# Editing an antibody Fv against quinol monooxygenase YgiN

Target, YgiN from the Terrabacteria group: MLIIAGSLRVAPEDRDGYVASLDNLIRTTRAKPGCLDFVIAADPVDPGRVNLLERWESEELLAAHQATADVPEPVTEILTDTVRKYSIASVGPVF

Starting Fv, numbered sequentially along its heavy (H:) and light (L:) chains: VH: QVQLVQSGAEVKKPGSSVKVSCKASGYTTDKYIISWVRQAPGQGLEYLGYINLEDGKTNYNDKFKGRVTITADKSTSTAYMELSSLRSEDTAVYYCARAPHHLSRWFADVWGQGTMVTVSS VL: DVVMTQSPLSLPVTLGQPASISCRSSQSLDYGGNGNQLYWFQQRPGQSPRRLIYKISKRSSGVPDRFSGSGSGTDFTLKISRVEAEDVGVYYCMQDLNLIWTFGQGTKLEIK

A model of the two together, with the target as the first chain:
Amino acid sequence: MLIIAGSLRVAPEDRDGYVASLDNLIRTTRAKPGCLDFVIAADPVDPGRVNLLERWESEELLAAHQATADVPEPVTEILTDTVRKYSIASVGPVF
Amino acid sequence: QVQLVQSGAEVKKPGSSVKVSCKASGYTTDKYIISWVRQAPGQGLEYLGYINLEDGKTNYNDKFKGRVTITADKSTSTAYMELSSLRSEDTAVYYCARAPHHLSRWFADVWGQGTMVTVSS
Amino acid sequence: DVVMTQSPLSLPVTLGQPASISCRSSQSLDYGGNGNQLYWFQQRPGQSPRRLIYKISKRSSGVPDRFSGSGSGTDFTLKISRVEAEDVGVYYCMQDLNLIWTFGQGTKLEIK
């Protein structure tokens, strides 16, 4: 199991248009085999920040998605990107 | 306002080496690839290789195997292309070009201004 | 090794008239169901190359509507609906299989 997580930064005036431009990517990706979660969302506190979370069953299913994803050209420049892939060692209750 | 700024023109003798730098500005992420391309006078574009700045992996055109080395310094956002054992046929303008690979590698289109390398005997 | 072949190599055009440039690949560029990774670049005299078209038909940001790309499989076309003086330069098709770039020979567009 893998998590892809982090944040992007764009100009604040462009953030909501950028997030809206990803609607089709989000809808199609959530329907893919092995996609357990797929979120790209505007941050409620920081107007230039976009939050990203993906959860995938396996490396193979993530790689299949990445080979076929129809990611649009960003409608604005991505200023920073902290997104990383994490391999999950264990899953357990929060408490 | 992302830019790639290359080092200045060079005149080299046959048998020597050249190292061209390519500094990225307006970007602080390591989520991109720097590709190198050359263009001899009056000729088309020829691919040399790339470096992936996220993981340091490189790939080279087999035509230049053993003569080209591509490196990067993430702390300065600078990529380097070194070509050894220079010949007169290596006289060209050398370009770097950036390709962001987060979400998709297809949207990169930023090019450096080019570096003229003249190899004269 | 993918070979990209352009025609014509020289294209004189009257201002305001259409132009068409052909590109053929030695093997199909249809990768993974997302369509072909086929690009078009413009190089104006004395300048660096500039990407015009990606994914066969999608215009890069800031590229005028008069530029369009089409094609599939091994055959691709760049069209300029009405040539303007600023369109003078050399046009290249490119493919990027496994991040290894292969360019066509270039097509020099000139105003007649």

Every structure and binding outcome here is computed, and none is measured.

## Round 1: H:T29N + H:R105K + L:D30K

H:T29N + H:R105K + L:D30K is predicted to give a far better binder. The starting Fv has no reliable placement on the target, but this variant does. H:Asn29 in CDR-H1 hydrogen-bonds to the backbone of target Ile78. H:Lys105 in CDR-H3 bonds to the backbone of target Gln66 and rests against Val71. L:Lys30 makes no lasting contact, so the heavy-chain edits seem likelier contributors, though neither is isolated. All three are carried forward.

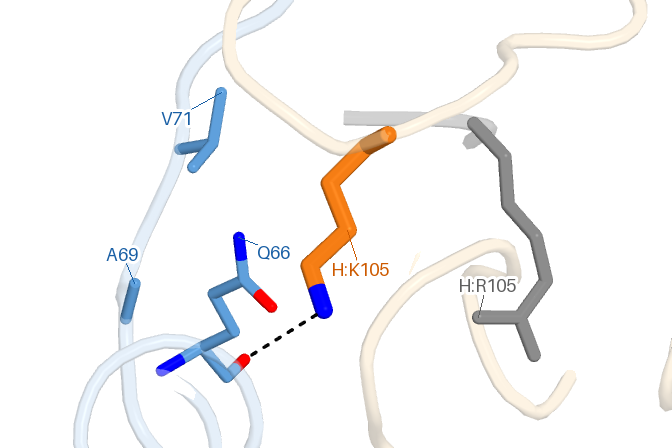
H:R105K is shown with the old side chain gray, the new one orange, and target Gln66, Ala69 and Val71 blue. In every panel, a dashed line is a polar contact in that particular model; the text counts only contacts that most of the models share.

## Round 2: H:N29T + L:Y31K

The predicted outcome of H:N29T + L:Y31K is a large loss of binding relative to the best design so far. H:Thr29 gives up the bond to target Ile78 and only grazes Leu79 and Asp81. In CDR-L1, L:Tyr31 lies against target Thr68, whereas lysine finds no partner. The salt bridge from H:Lys31 to target Asp81 also disappears. Both edits are dropped.

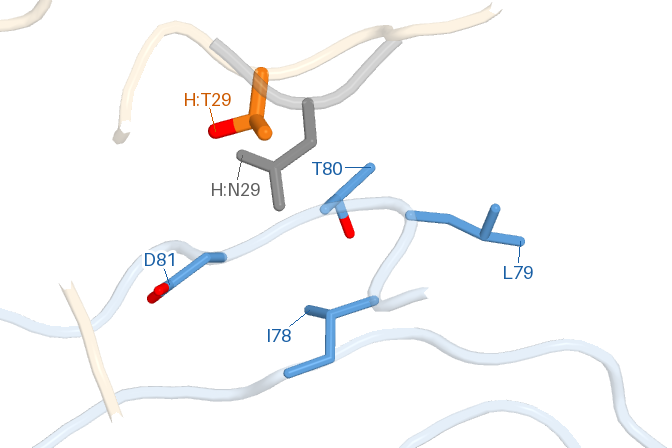
H:N29T is shown beside target Ile78, Leu79 and Asp81.

## Round 3: H:N29S + L:Y31H

Swapped into the best design so far, H:N29S + L:Y31H sharply impairs predicted binding. H:Ser29 touches target Asp81 but misses the Ile78 backbone, and L:His31 loses target Thr68. Serine, like threonine, may be too short to replace asparagine's amide, although the light-chain edit could also explain the loss. Neither is kept.

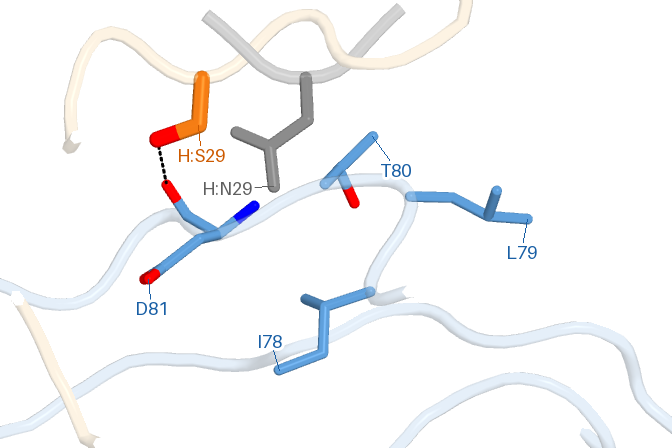
H:N29S is shown beside target Ile78 through Asp81.

## Round 4: H:N29F + L:Y31K + L:G33F

H:N29F + L:Y31K + L:G33F is expected to bind far worse and is discarded. No dependable pose emerges, so only the old contacts offer clues. Phenylalanine's side chain cannot hydrogen-bond to target Ile78, and a ring replacing L:Gly33, which skims target Gln66, may crowd the loop.

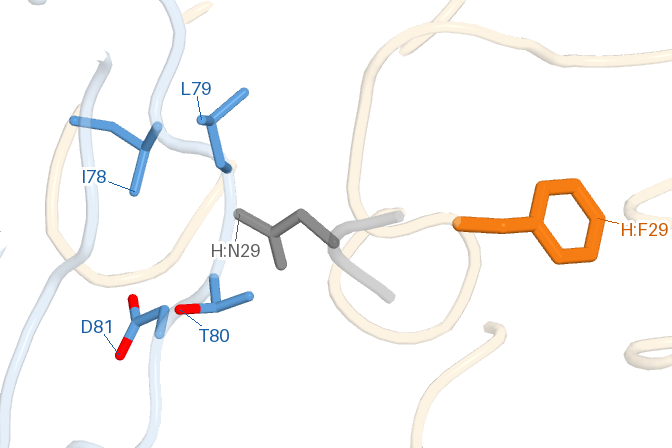
H:N29F is overlaid on the earlier pose near target Ile78 through Asp81.

## Round 5: H:K31Y + H:F107Y

The computed outcome of H:K31Y + H:F107Y is a steep loss of binding, with no trustworthy placement. Before the edits, H:Lys31 pairs with target Asp81 and bonds to the Val83 backbone, despite the positive Arg84 nearby. H:Phe107 lies against target Val71, Pro72 and Glu73. Tyrosine removes the charge at one site and adds a hydroxyl to a largely nonpolar contact at the other. Either could hurt, and both are dropped.

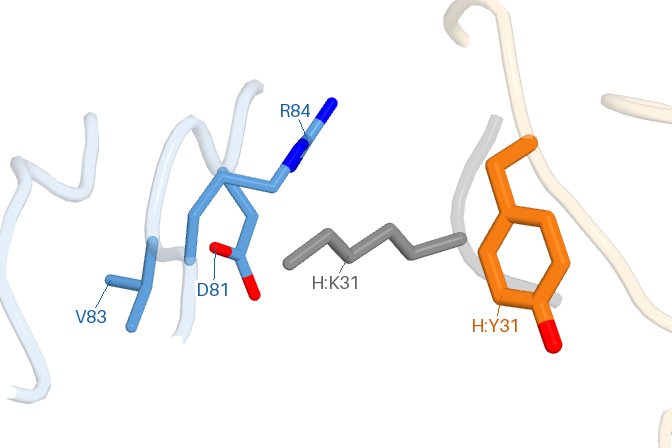
H:K31Y is overlaid on the earlier pose near target Asp81, Val83 and Arg84.

## Round 6: H:N29F + H:F107H + L:G33L

Introducing H:N29F + H:F107H + L:G33L greatly weakens modelled binding and leaves the pose uncertain. The amide that bonds to target Ile78 is again missing, and the more polar histidine may suit target Val71 and Pro72 less well than phenylalanine. The set is rejected.

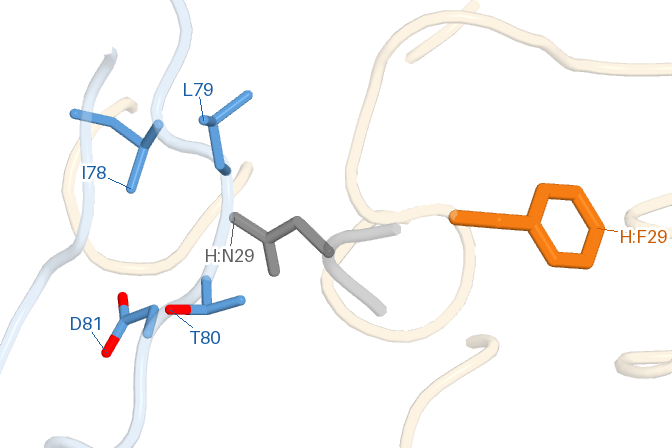
H:N29F is superimposed on the earlier pose beside target Ile78 through Asp81.

## Round 7: H:Y27R + H:K31H + L:Y31I

H:Y27R + H:K31H + L:Y31I is predicted to be a much poorer binder and is set aside. H:Arg27 gains a salt bridge to target Glu77, but H:His31 trades the bridge to target Asp81 for a backbone hydrogen bond, and L:Ile31 loses target Thr68. The pose shifts, breaking H:Thr28's bond to the backbone of target Leu79 and H:Ser104's contact with target Gln66. The new charge pair apparently cannot offset these losses.

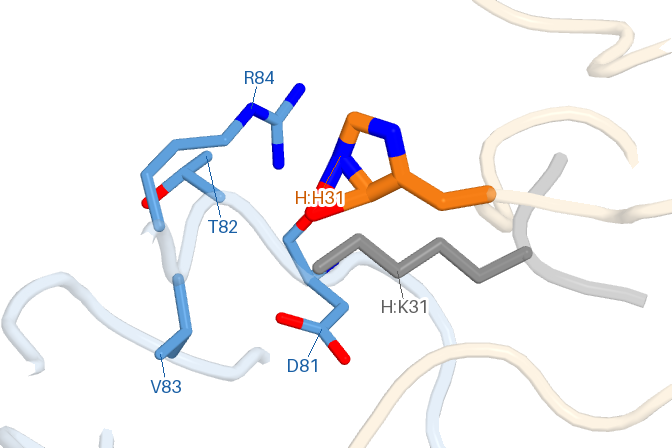
H:K31H is shown beside target Asp81 through Arg84.

## Round 8: H:H101Y + L:Y31N

The predicted outcome of H:H101Y + L:Y31N is a gain in binding. H:Tyr101 in CDR-H3 just reaches target Asp81, where histidine has no stable contact. L:Asn31 sits against target Ala67 instead of Thr68. Unlike lysine, histidine and isoleucine, asparagine keeps this position on the target, which may help. These modest changes do not show which edit matters. Both join the best design so far.

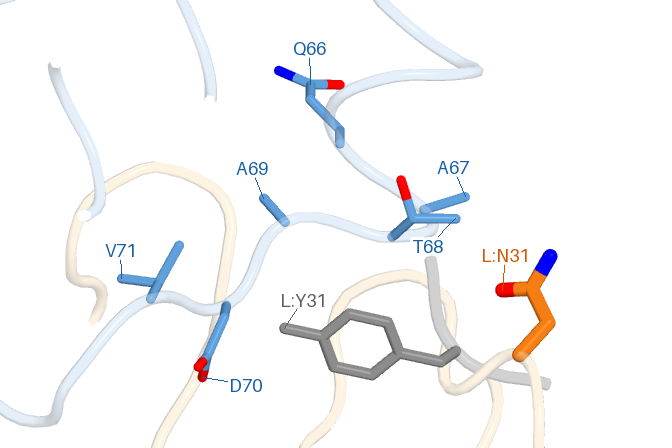
L:Y31N is shown beside target Gln66 through Val71.

## Round 9: H:K31V + H:F107L

Placed in the new best design so far, H:K31V + H:F107L severely impairs predicted binding, and no clear pose remains. Valine cannot form a salt bridge with target Asp81, while leucine lacks the flat ring that covers target Val71, Pro72 and Glu73. As in round 5, the two effects cannot be separated. Neither edit stays.

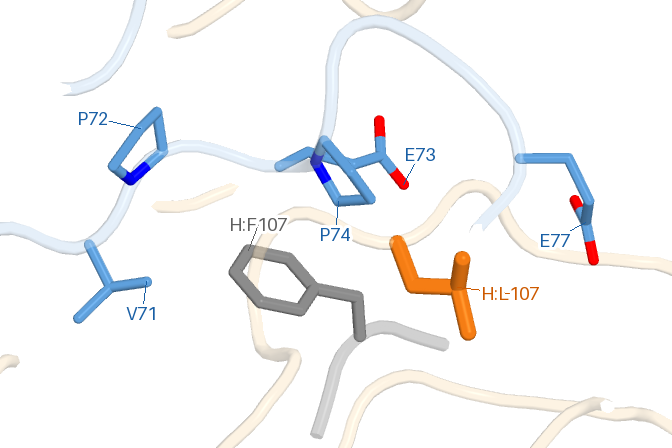
H:F107L is overlaid on the earlier pose near target Val71, Pro72 and Glu73.

## Round 10: H:Y27V + H:H102T + H:L103F

H:Y27V + H:H102T + H:L103F is modelled as a far worse binder and is dropped. H:His102 nestles among target Tyr18, Val71, Pro74 and Ile78, hydrogen-bonding to Tyr18 and the Pro72 backbone. Threonine loses those bonds and merely brushes the pocket. H:Val27 gives up a faint contact with target Glu77. Meanwhile, H:Phe103 keeps leucine's contacts with target Leu22, Ile40 and Val71 and adds Leu25 and Leu52, and new backbone bonds form elsewhere. Losing the histidine plausibly outweighs these additions.

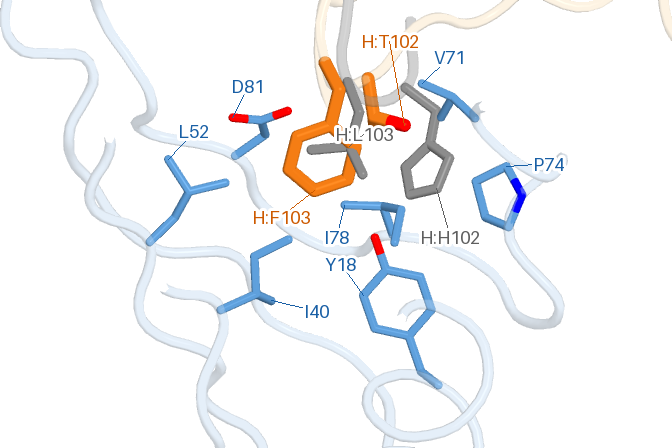
H:L103F and H:H102T are shown among target Tyr18, Ile40, Leu52, Val71, Pro74 and Ile78.

## Round 11: H:N29Q + H:K105V + L:Y54K

The expected outcome of H:N29Q + H:K105V + L:Y54K is a loss of binding. H:Gln29, another amide, preserves the bond to target Ile78, and framework L:Lys54 adds a salt bridge to target Glu73. H:Val105 still touches target Val71 but cannot bond to Gln66, and H:His102 loses its own contact with target Val71. These CDR-H3 losses may explain the decline. The edits are not kept.

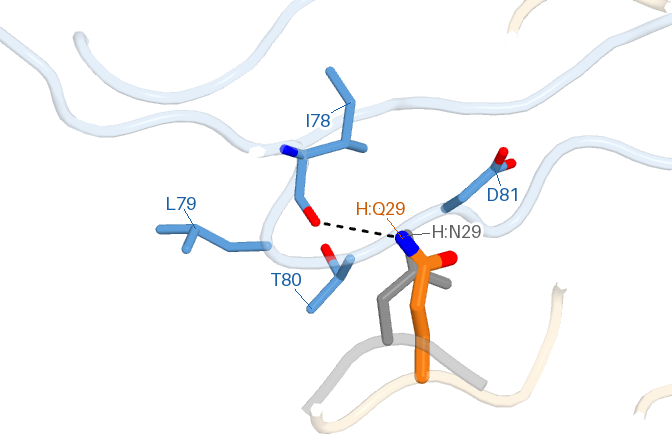
H:N29Q is shown beside target Ile78 through Asp81.

## Round 12: H:K31F + H:L103Y + H:D109H

Adding H:K31F + H:L103Y + H:D109H strongly reduces computed binding, leaving no credible placement. Replacing H:Asp109 could ease repulsion from target Glu73. However, H:Phe31 cannot pair with the charge of target Asp81, and H:Tyr103 brings a hydroxyl toward a hydrophobic patch. All three are discarded.

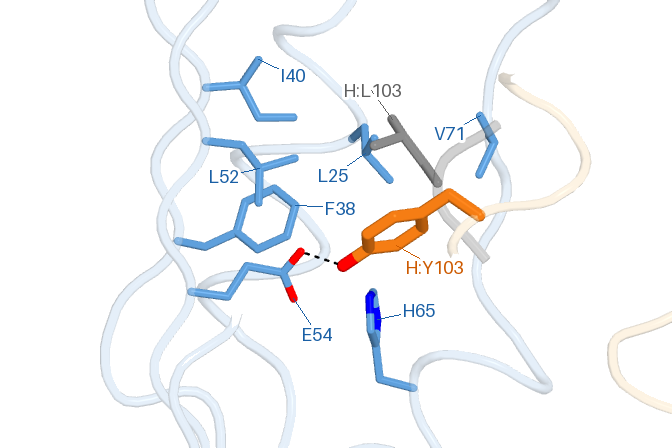
H:L103Y is shown among target Leu25, Phe38, Ile40, Leu52 and Glu54.

## Round 13: H:T28I + H:L103I + H:S104T

H:T28I + H:L103I + H:S104T is predicted to bind much more weakly, with its pose unresolved. H:Thr28, which bonds to the backbone of target Leu79, loses its hydroxyl. The other edits look conservative, but both add branching beside the CDR-H3 backbone, which might disturb the fit against target Leu22, Ile40 and Gln66. None is retained.

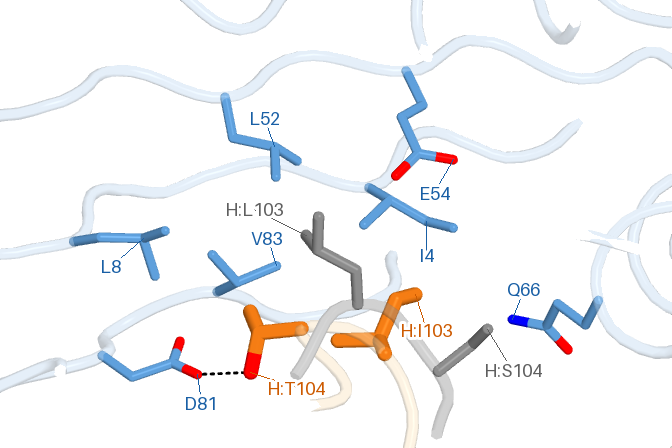
H:L103I and H:S104T are shown with target Leu52, Glu54, Gln66 and Asp81.

## Round 14: H:K105I + H:F107N

The modelled outcome of H:K105I + H:F107N is a large loss of binding. Like valine, H:Ile105 keeps target Val71 but loses the Gln66 backbone bond. H:Asn107 only skims target Glu73 and no longer covers Val71 and Pro72. This stretch seems to need both a hydrogen-bond donor and a broad nonpolar surface. Both edits are dropped.

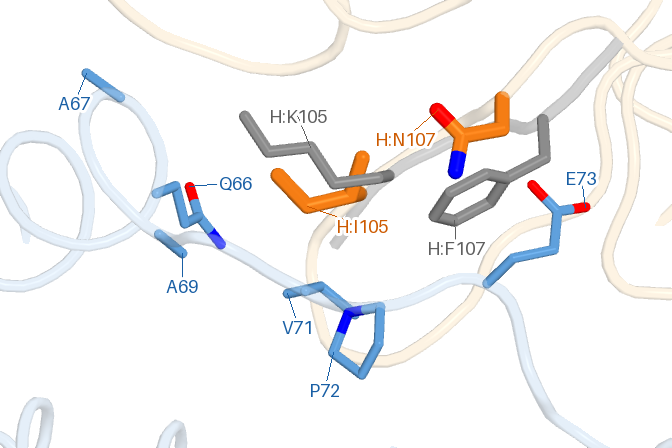
H:K105I and H:F107N are shown beside target Gln66, Val71, Pro72 and Glu73.

## Round 15: H:L103Y + L:G32L + L:K55V

Swapped into the best design so far, H:L103Y + L:G32L + L:K55V greatly impairs predicted binding. H:Tyr103 reaches target Leu25, Phe38 and Leu52 and hydrogen-bonds to Glu54, but leaves Leu22 and Ile40. The pose shifts, and H:His102 loses target Val71 and Ile78. L:Val55 forfeits a salt bridge to target Asp70, and L:Leu32 loses a glancing contact with target Ala67. Either the shift or the missing charge could be responsible. The set is rejected.

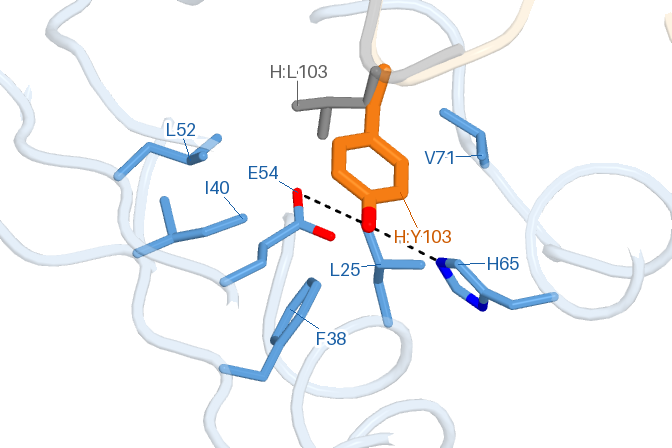
H:L103Y is shown with target Leu25, Phe38, Leu52, Glu54 and Val71.

## The final design and what the target favors

The best design overall comes from round 8 and carries H:T29N + H:H101Y + H:R105K + L:D30K + L:Y31N. It has a confidently modelled interface and is predicted to bind far better than the start.

Final sequence: VH: QVQLVQSGAEVKKPGSSVKVSCKASGYTNDKYIISWVRQAPGQGLEYLGYINLEDGKTNYNDKFKGRVTITADKSTSTAYMELSSLRSEDTAVYYCARAPYHLSKWFADVWGQGTMVTVSS VL: DVVMTQSPLSLPVTLGQPASISCRSSQSLKNGGNGNQLYWFQQRPGQSPRRLIYKISKRSSGVPDRFSGSGSGTDFTLKISRVEAEDVGVYYCMQDLNLIWTFGQGTKLEIK

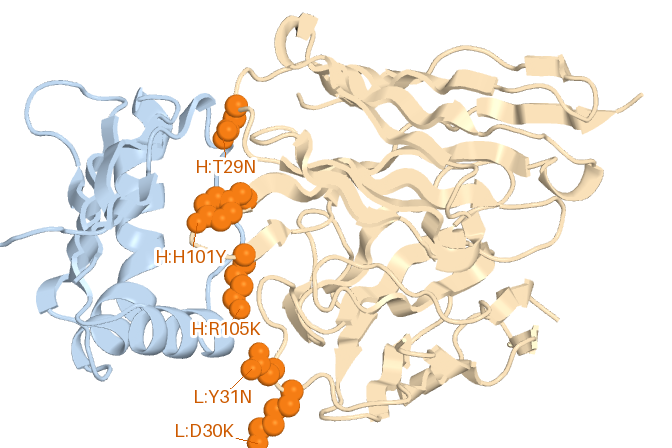
The final complex shows the target in pale blue, the binder in pale orange, and side chains that differ from the start as orange spheres.

The predictions favor a CDR-H3 fitted around target Val71: a hydrogen-bonding ring at H:His102, an aliphatic side chain at H:Leu103, a small one at H:Ser104, a long donor at H:Lys105 and a nonpolar ring at H:Phe107. In CDR-H1, they favor polar H:Thr28 and H:Asn29 against the target backbone at Leu79 and Ile78, and positive H:Lys31 opposite target Asp81. In CDR-L1, compact L:Asn31 meets target Ala67.

Complementary charges surround this core. H:Arg98 pairs with target Glu77, L:Arg51 with target Glu73, L:Lys55 and L:Lys58 with target Asp70, and H:Glu54 with target Arg84.

Because every round combines edits, single-position preferences remain inferences. The predictions argue against removing the charge of H:Lys31, the amide of H:Asn29 or the donor of H:Lys105, replacing H:His102 or H:Phe107, and adding bulk or salt bridges at the expense of existing contacts.